Designing a minibinder against Flowering-promoting factor 1-like protein 2

The target is Flowering-promoting factor 1-like protein 2, from malvids: MSTRRSKVLVYLPTNQVISSYSVLEQILKGLGWERYSGVPDLLQYHKHSSNDLISLPRDFSRFNSVYMYDIVVKNPNVFHVRDM

The starting minibinder is: DSDEIRIKLIKLFSKLEDVFFEVSENNNDKELAKEIENLILKVLDIMEEVASDPFQQKHIKDLKQRVKIELGEEIENQ

The predicted pose of the binder on its target:
Amino acid sequence: MSTRRSKVLVYLPTNQVISSYSVLEQILKGLGWERYSGVPDLLQYHKHSSNDLISLPRDFSRFNSVYMYDIVVKNPNVFHVRDM
Amino acid sequence: DSDEIRIKLIKLFSKLEDVFFEVSENNNDKELAKEIENLILKVLDIMEEVASDPFQQKHIKDLKQRVKIELGEEIENQ
Repeated sequence: MSTRRSKVLVYLPTNQVISSYSVLEQILKGLGWERYSGVPDLLQYHKHSSNDLISLPRDFSRFNSVYMYDIVVKNPNVFHVRDM
Repeated sequence: DSDEIRIKLIKLFSKLEDVFFEVSENNNDKELAKEIENLILKVLDIMEEVASDPFQQKHIKDLKQRVKIELGEEIENQ
């Protein structure tokens, strides 16, 4: 079993594996995140009240544990990272 | 201009990430992987220095911390 980039982000309320940025964006918007037009090569979201920024590589294939854990930390008790 | 430099730095960071995982995965060369991680952190330092606003700076600081933890663990788990 390969462990390289084999982690997935899970949305805990539904136990749904995040399989695309379309799914992730819908969930983040529901949590109060909004698109931020900072840098064109990234997908960026901000949450005004928390002064937090989430930045994601535009290519979902580059969505690795670095970004997944950043999302977990900035959304307590909502997401979980697990091995595929 | 400044935006072009920031975009080029993001692309460099992405390329170095790709190289890091290729080295870790294919070569199992912890010493080289560590050197690539250090390069990534230096690029992130520059990205923080040239960031366009405080939100971007805060994000890059957060990203540097995630890189240190996650890529460090990747090296240790090889």

All structures and binding effects described here are inferred by computation, not observed in experiments.

What does E17Q/Q56A/V67W do to the starting binder?

Prediction: It is less likely to bind, by the model. E17, in the binder's first helix, hydrogen bonds to target N64 and Y67, while Q56 and V67 in the third helix only graze the target. Glutamine removes a charge and tryptophan adds considerable bulk, but the variant cannot be placed reliably, so the cause is unclear.

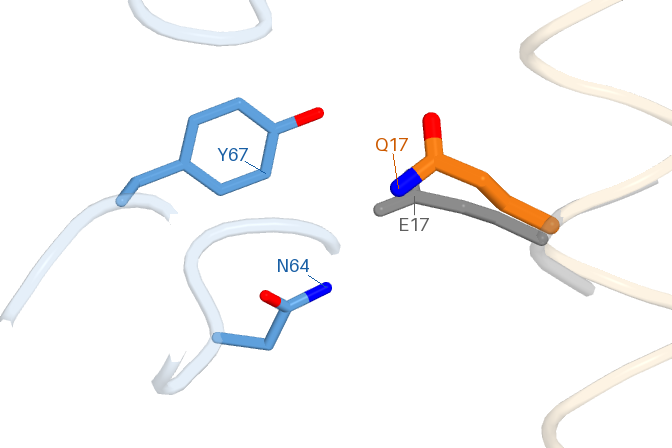
E17Q near target N64 and Y67, overlaid on the earlier pose, with the old side chain gray, the new one orange and target residues blue. Here and below, any dashes link polar atoms that lie close in one sampled model; the text counts only contacts that most of the models share.

How does the starting binder respond to D18N/E25Q/E70D?

Prediction: Predicted binding is weaker, and the pose is again uncertain. In the first helix, D18N removes the charge that pairs with target R62, and E25Q neutralizes a residue near target R4. In the third, E70D shortens a side chain lying against target S65, V66 and Y69. Any of these could contribute.

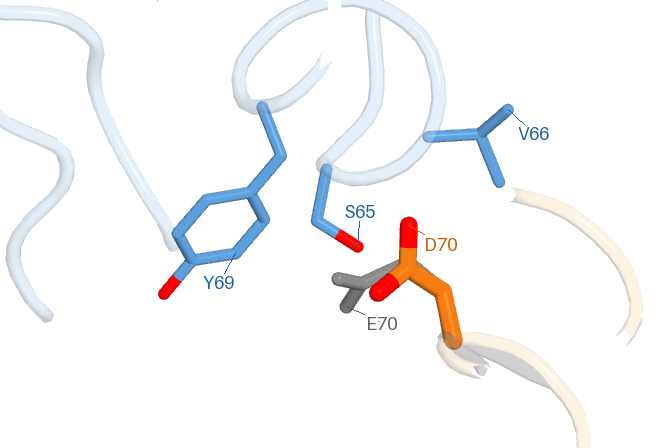
E70D overlaid on the earlier pose, beside target S65, V66 and Y69.

What about I10F/D18S/V67L?

Prediction: This ranks worse than the start, with no dependable binding geometry. Binder I10, in the first helix, rests on target V39 and L42, where a phenyl ring may be too large. Serine also cannot keep the salt bridge to target R62, so the effects cannot be separated.

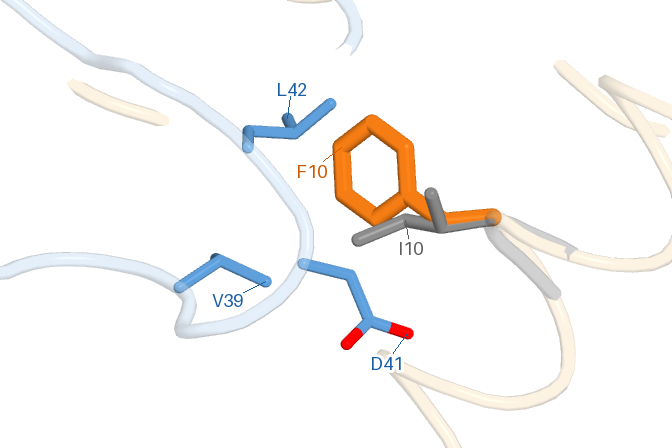
I10F overlaid on the earlier pose, with target V39, D41 and L42.

What happens with I10T/S14L/L63M?

Prediction: The variant is predicted to bind far better and becomes the template, the best design so far, on which later steps build. T10 keeps the contacts with target V39 and L42. One turn along, L14 reaches target L42, whereas serine only brushed target R62. In the third helix, M63 settles against target Y67 and V67 now meets target V66. Fuller nonpolar packing from both helices plausibly explains the gain.

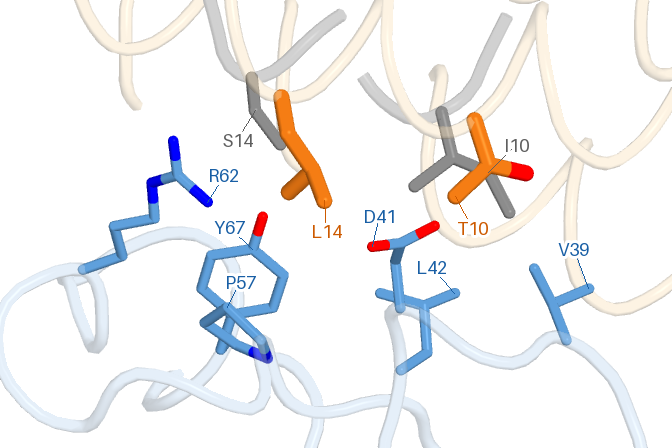
I10T and S14L with target V39, D41, L42, P57, R62 and Y67.

How does the template take D62E/R66K/L71I in its third helix?

Prediction: These substitutions are expected to hurt. E62 keeps the salt bridge to target K74 but loses its packing there, and remains near the like charges of target D52 and D70. K66 pairs with target D70 and touches V66, but gives up arginine's contact with target Y69. I71 meets target V66 as leucine did. The lost packing may outweigh the new charge pair.

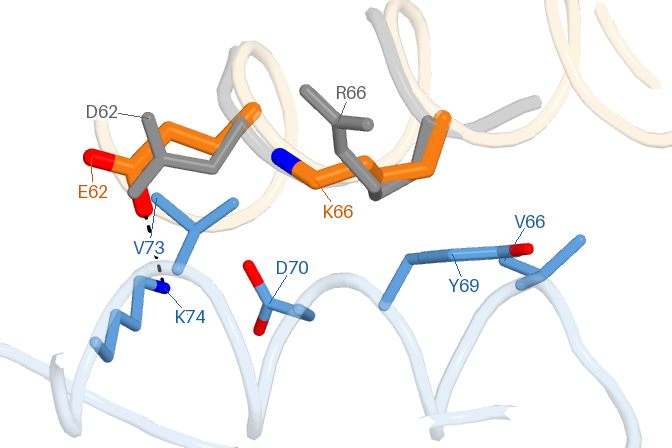
R66K and D62E with target V66, Y69, D70, V73 and K74.

What is the effect of I7D/F13T/E70R?

Prediction: Predicted binding is much weaker, and no reliable pose emerges. In the first helix, I7D puts a charge where isoleucine lay on target P40, and F13T removes a ring that skimmed target Y67. E70R brings a long, positive side chain to the patch at target S65, V66 and Y69. Charges may fit these surfaces poorly, though the template's own E70 is charged too.

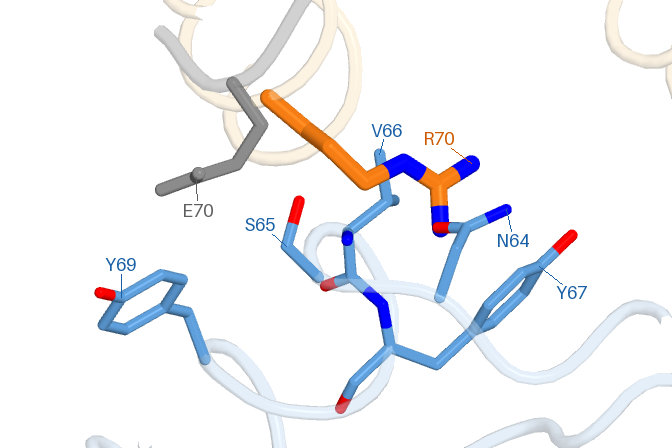
E70R overlaid on the earlier pose, with target N64, S65, V66, Y67 and Y69.

And F21L/E70R/E74Y?

Prediction: The design ranks worse. L21, in the first helix, still touches target N64, and Y74, late in the third, finds no lasting partner. R70 hydrogen bonds to target N64 and keeps V66, but leaves S65 and Y69. Binder L71 also loses target V66, and E17 no longer lies against target Y67. Thinner coverage of this target helix may cost more than the contacts gained elsewhere return.

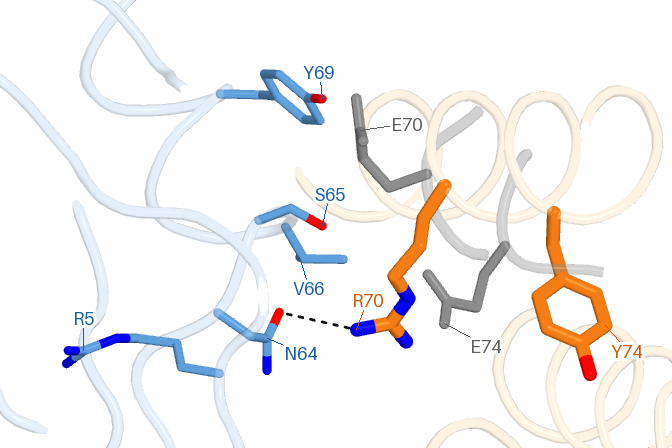
E70R and E74Y with target R5, N64, S65, V66 and Y69.

What follows from E25D/F55L/I69F?

Prediction: The variant is more likely to bind, by the model, and is the new template. Where E25 simply rested on target R4, the shorter D25 forms a salt bridge with it and a backbone hydrogen bond with target S2. L55, in the third helix, covers the same target residues as phenylalanine: Y36, H46, N51, D52 and L53. Position 69 stays off the interface. Binder Q56 gains a hydrogen bond to target Q44, and R66 a salt bridge to target D70. The added polar pairings are a likely source of the benefit.

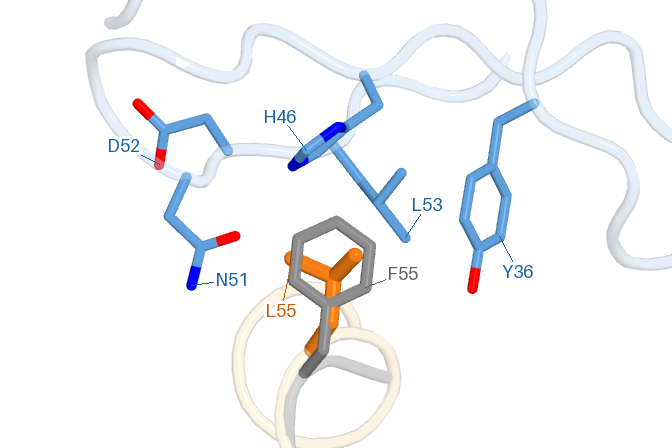
F55L with target Y36, H46, N51, D52 and L53.

How does L14W/E70Q fare?

Prediction: It is predicted to bind worse. W14 keeps target L42, reaches P57 and R62, and hydrogen bonds to Y67. However, Q70 loses glutamate's hold on target S65, binder R66 leaves target V66, and L55 leaves target D52. The large ring may unsettle the third helix's fit, or the loss at S65 may matter more.

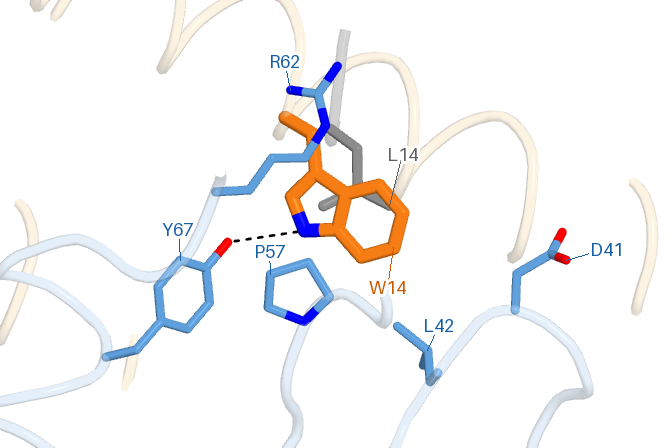
L14W with target D41, L42, P57, R62 and Y67.

What does F13Q/E70V bring?

Prediction: Predicted binding is stronger, and both substitutions join the template. Q13 only skims target Y67, as phenylalanine did. V70 gives up the hydrogen bond to target S65 but still covers S65, V66 and Y69. A compact nonpolar group may suit this patch because no charge has to shed water to sit there. Binder L14 also shifts from target L42 to P57 and R62, and I7 gains target V39, while Q56 loses its bond to target Q44. Neither substitution can be credited alone.

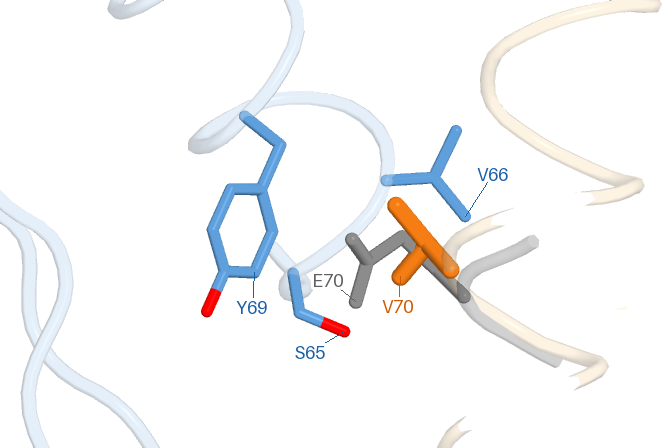
E70V with target S65, V66 and Y69.

Where does E17D/D53E/Q56E leave the design?

Prediction: It ranks about the same, so the template stays. The shorter D17 keeps its hydrogen bond to target Y67 but loses N64. Binder position 53, in the loop before the third helix, gives up its bond to target Y36, and E56 makes one instead, which may compensate.

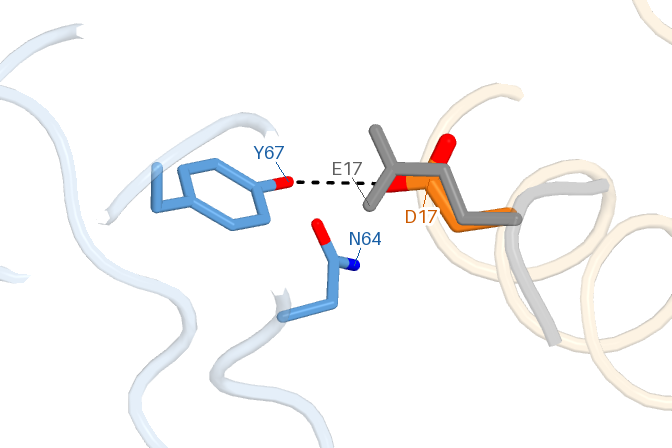
E17D with target N64 and Y67.

What about D53E/E74N?

Prediction: Binding is expected to be essentially unchanged, and the pair is not kept. Here E53 retains the hydrogen bond to target Y36. N74 loses glutamate's salt bridge to target R4, and binder D25 lets go of R4 too. These exposed charge pairs therefore seem dispensable in this template.

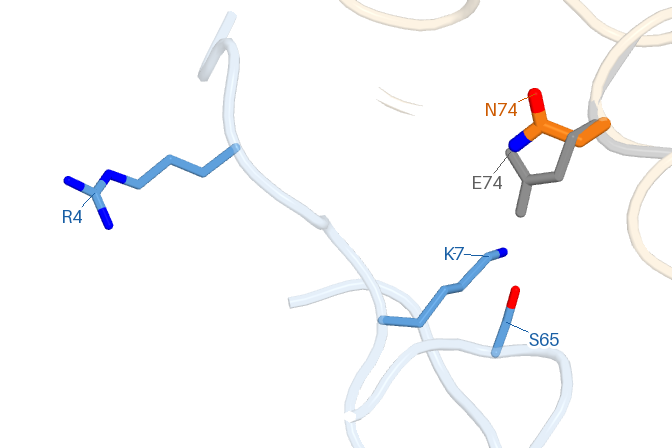
E74N with target R4, K7 and S65.

How does the template respond to F21D/K58Q/D62N?

Prediction: The variant is far less likely to bind, by the model. F21 lay against target R4 and N64; aspartate pairs with target R4 and R5 but abandons N64. In the third helix, Q58 loses lysine's salt bridge to target D52 and its hydrogen bonds to the backbone of target S50 and N51. N62 bonds to target D52 but forfeits K74. Binder L14 and E17 lose contacts as well. The new polar pairs apparently cannot replace the ring and the lysine.

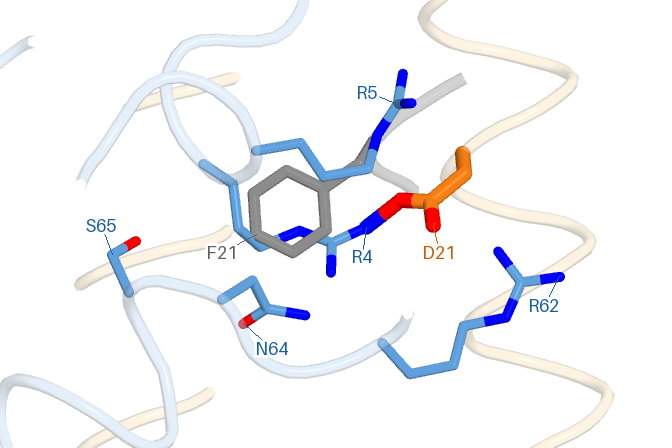
F21D with target R4, R5, R62, N64 and S65.

What happens with I7V/L14M/E17K in the first helix?

Prediction: Predicted binding is about level, and the template is retained. V7 keeps target V39 but loses P40. Flexible M14 spreads over target L42, L56, P57 and Y67, while binder T10 loses its contacts. K17 trades the hydrogen bonds to target N64 and Y67 for contact with V66. Broader packing may offset the losses, and an acid at 17 appears optional.

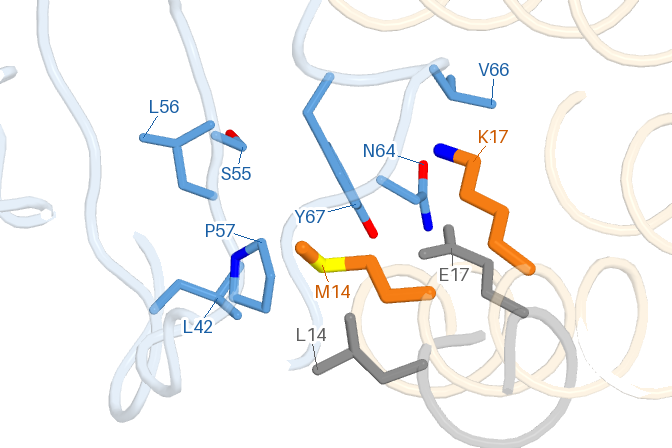
L14M and E17K with target L42, S55, L56, P57, N64, V66 and Y67.

And D18S/V67T/V70I?

Prediction: This ranks much like the template and is not carried forward. S18 gives up the salt bridge to target R62, T67 only grazes target V66, and I70 covers target S65, V66 and Y69 as valine did. Binder Q13 gains a hydrogen bond to target Y67, and L14 regains target L42, perhaps making up the difference. D18S is thus tolerated here, though it belonged to a weaker-ranked variant earlier.

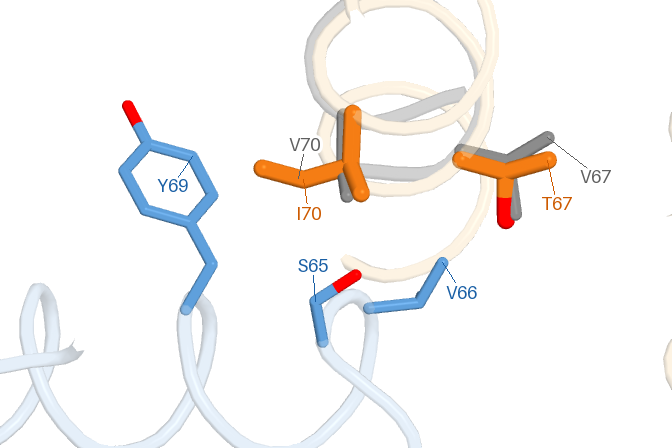
V70I and V67T with target S65, V66 and Y69.

What is the effect of S2N/I7S/Q56E?

Prediction: It is expected neither to help nor to hurt appreciably, leaving the template as it is. Binder position 2 remains clear of the target. S7 exchanges packing on target V39 and P40 for a hydrogen bond to D41, and E56 bonds to target Y36. Position 7 evidently need not be nonpolar, and the earlier aspartate may have been repelled by target D41.

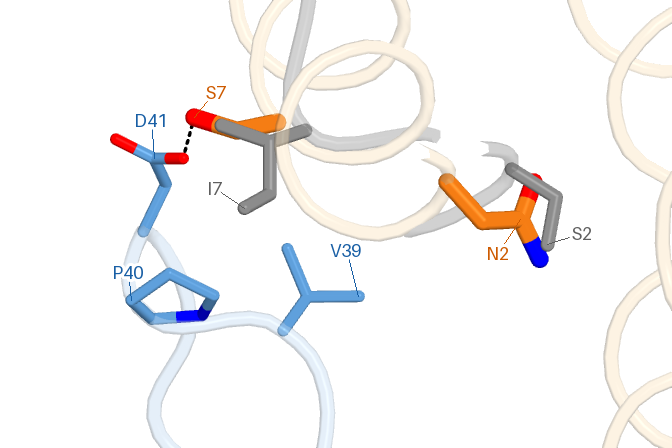
I7S and S2N with target V39, P40 and D41.

How does F21K/K58M/V67A fare?

Prediction: It is predicted to bind much worse. K21 loses the ring's packing and puts a positive charge near target R4. M58, unable to pair with target D52 or bond to the nearby backbone as lysine did, has no lasting contact. A67 scarcely reaches target V66. As with F21D/K58Q/D62N, binder L14 leaves target P57 and R62, and E17 loses its bond to target N64. Both steps replace F21 and K58 together, so their separate importance is unresolved.

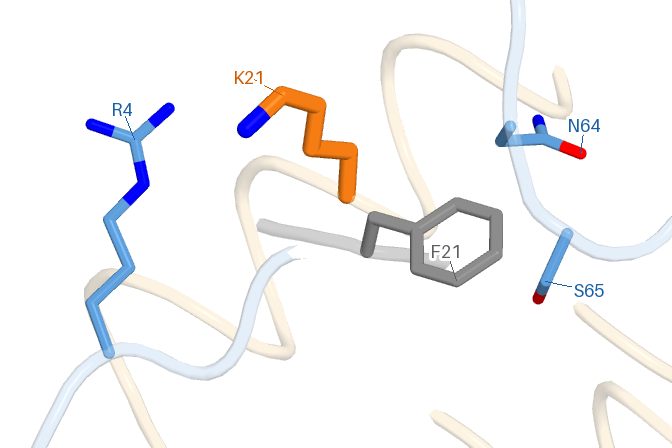
F21K with target R4, N64 and S65.

The best design overall is the template reached with F13Q/E70V, which also carries I10T/S14L/L63M and E25D/F55L/I69F. It ranks far better than the start and has a confidently predicted interface: DSDEIRIKLTKLQLKLEDVFFEVSDNNNDKELAKEIENLILKVLDIMEEVASDPLQQKHIKDMKQRVKFVLGEEIENQ

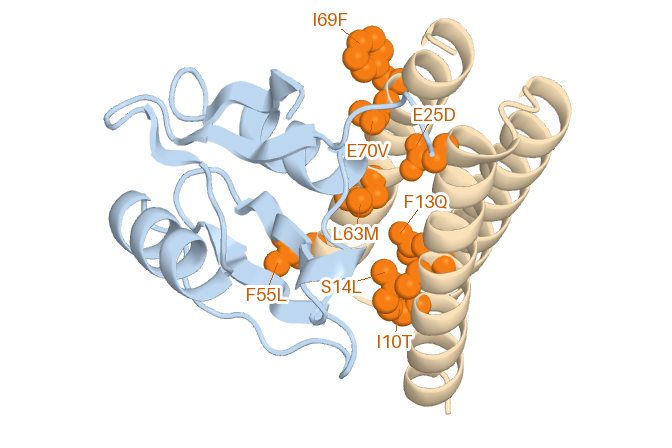
The final complex, with the target pale blue, the binder pale orange and side chains that differ from the start as orange spheres.

What does this target want from a binder?

The predictions favor two helices with well-fitted, mostly nonpolar contacts. On the binder's first helix, that means threonine at 10 against target V39 and L42, leucine or methionine at 14 near target P57, and phenylalanine at 21 against target R4 and N64. On the third, they favor leucine at 55 by target Y36 and L53, methionine at 63 on target Y67, and valine or isoleucine at 70 on target S65, V66 and Y69, with V67 and L71 meeting target V66.

Among polar contacts, the predictions favor keeping binder K58 for target D52 and the adjoining backbone, D62 for target K74, and R66 for target Y69 and D70. Binder H59 holds target L53 and S55 but is never varied. Positions 17, 18, 53, 56 and 74 appear more forgiving.

The changes to avoid, by the model, are a charge at 21 together with loss of K58, arginine at 70, aspartate at 7, and large rings at 10, 14 or 67. Each appears only alongside other substitutions, so these cautions remain inferences.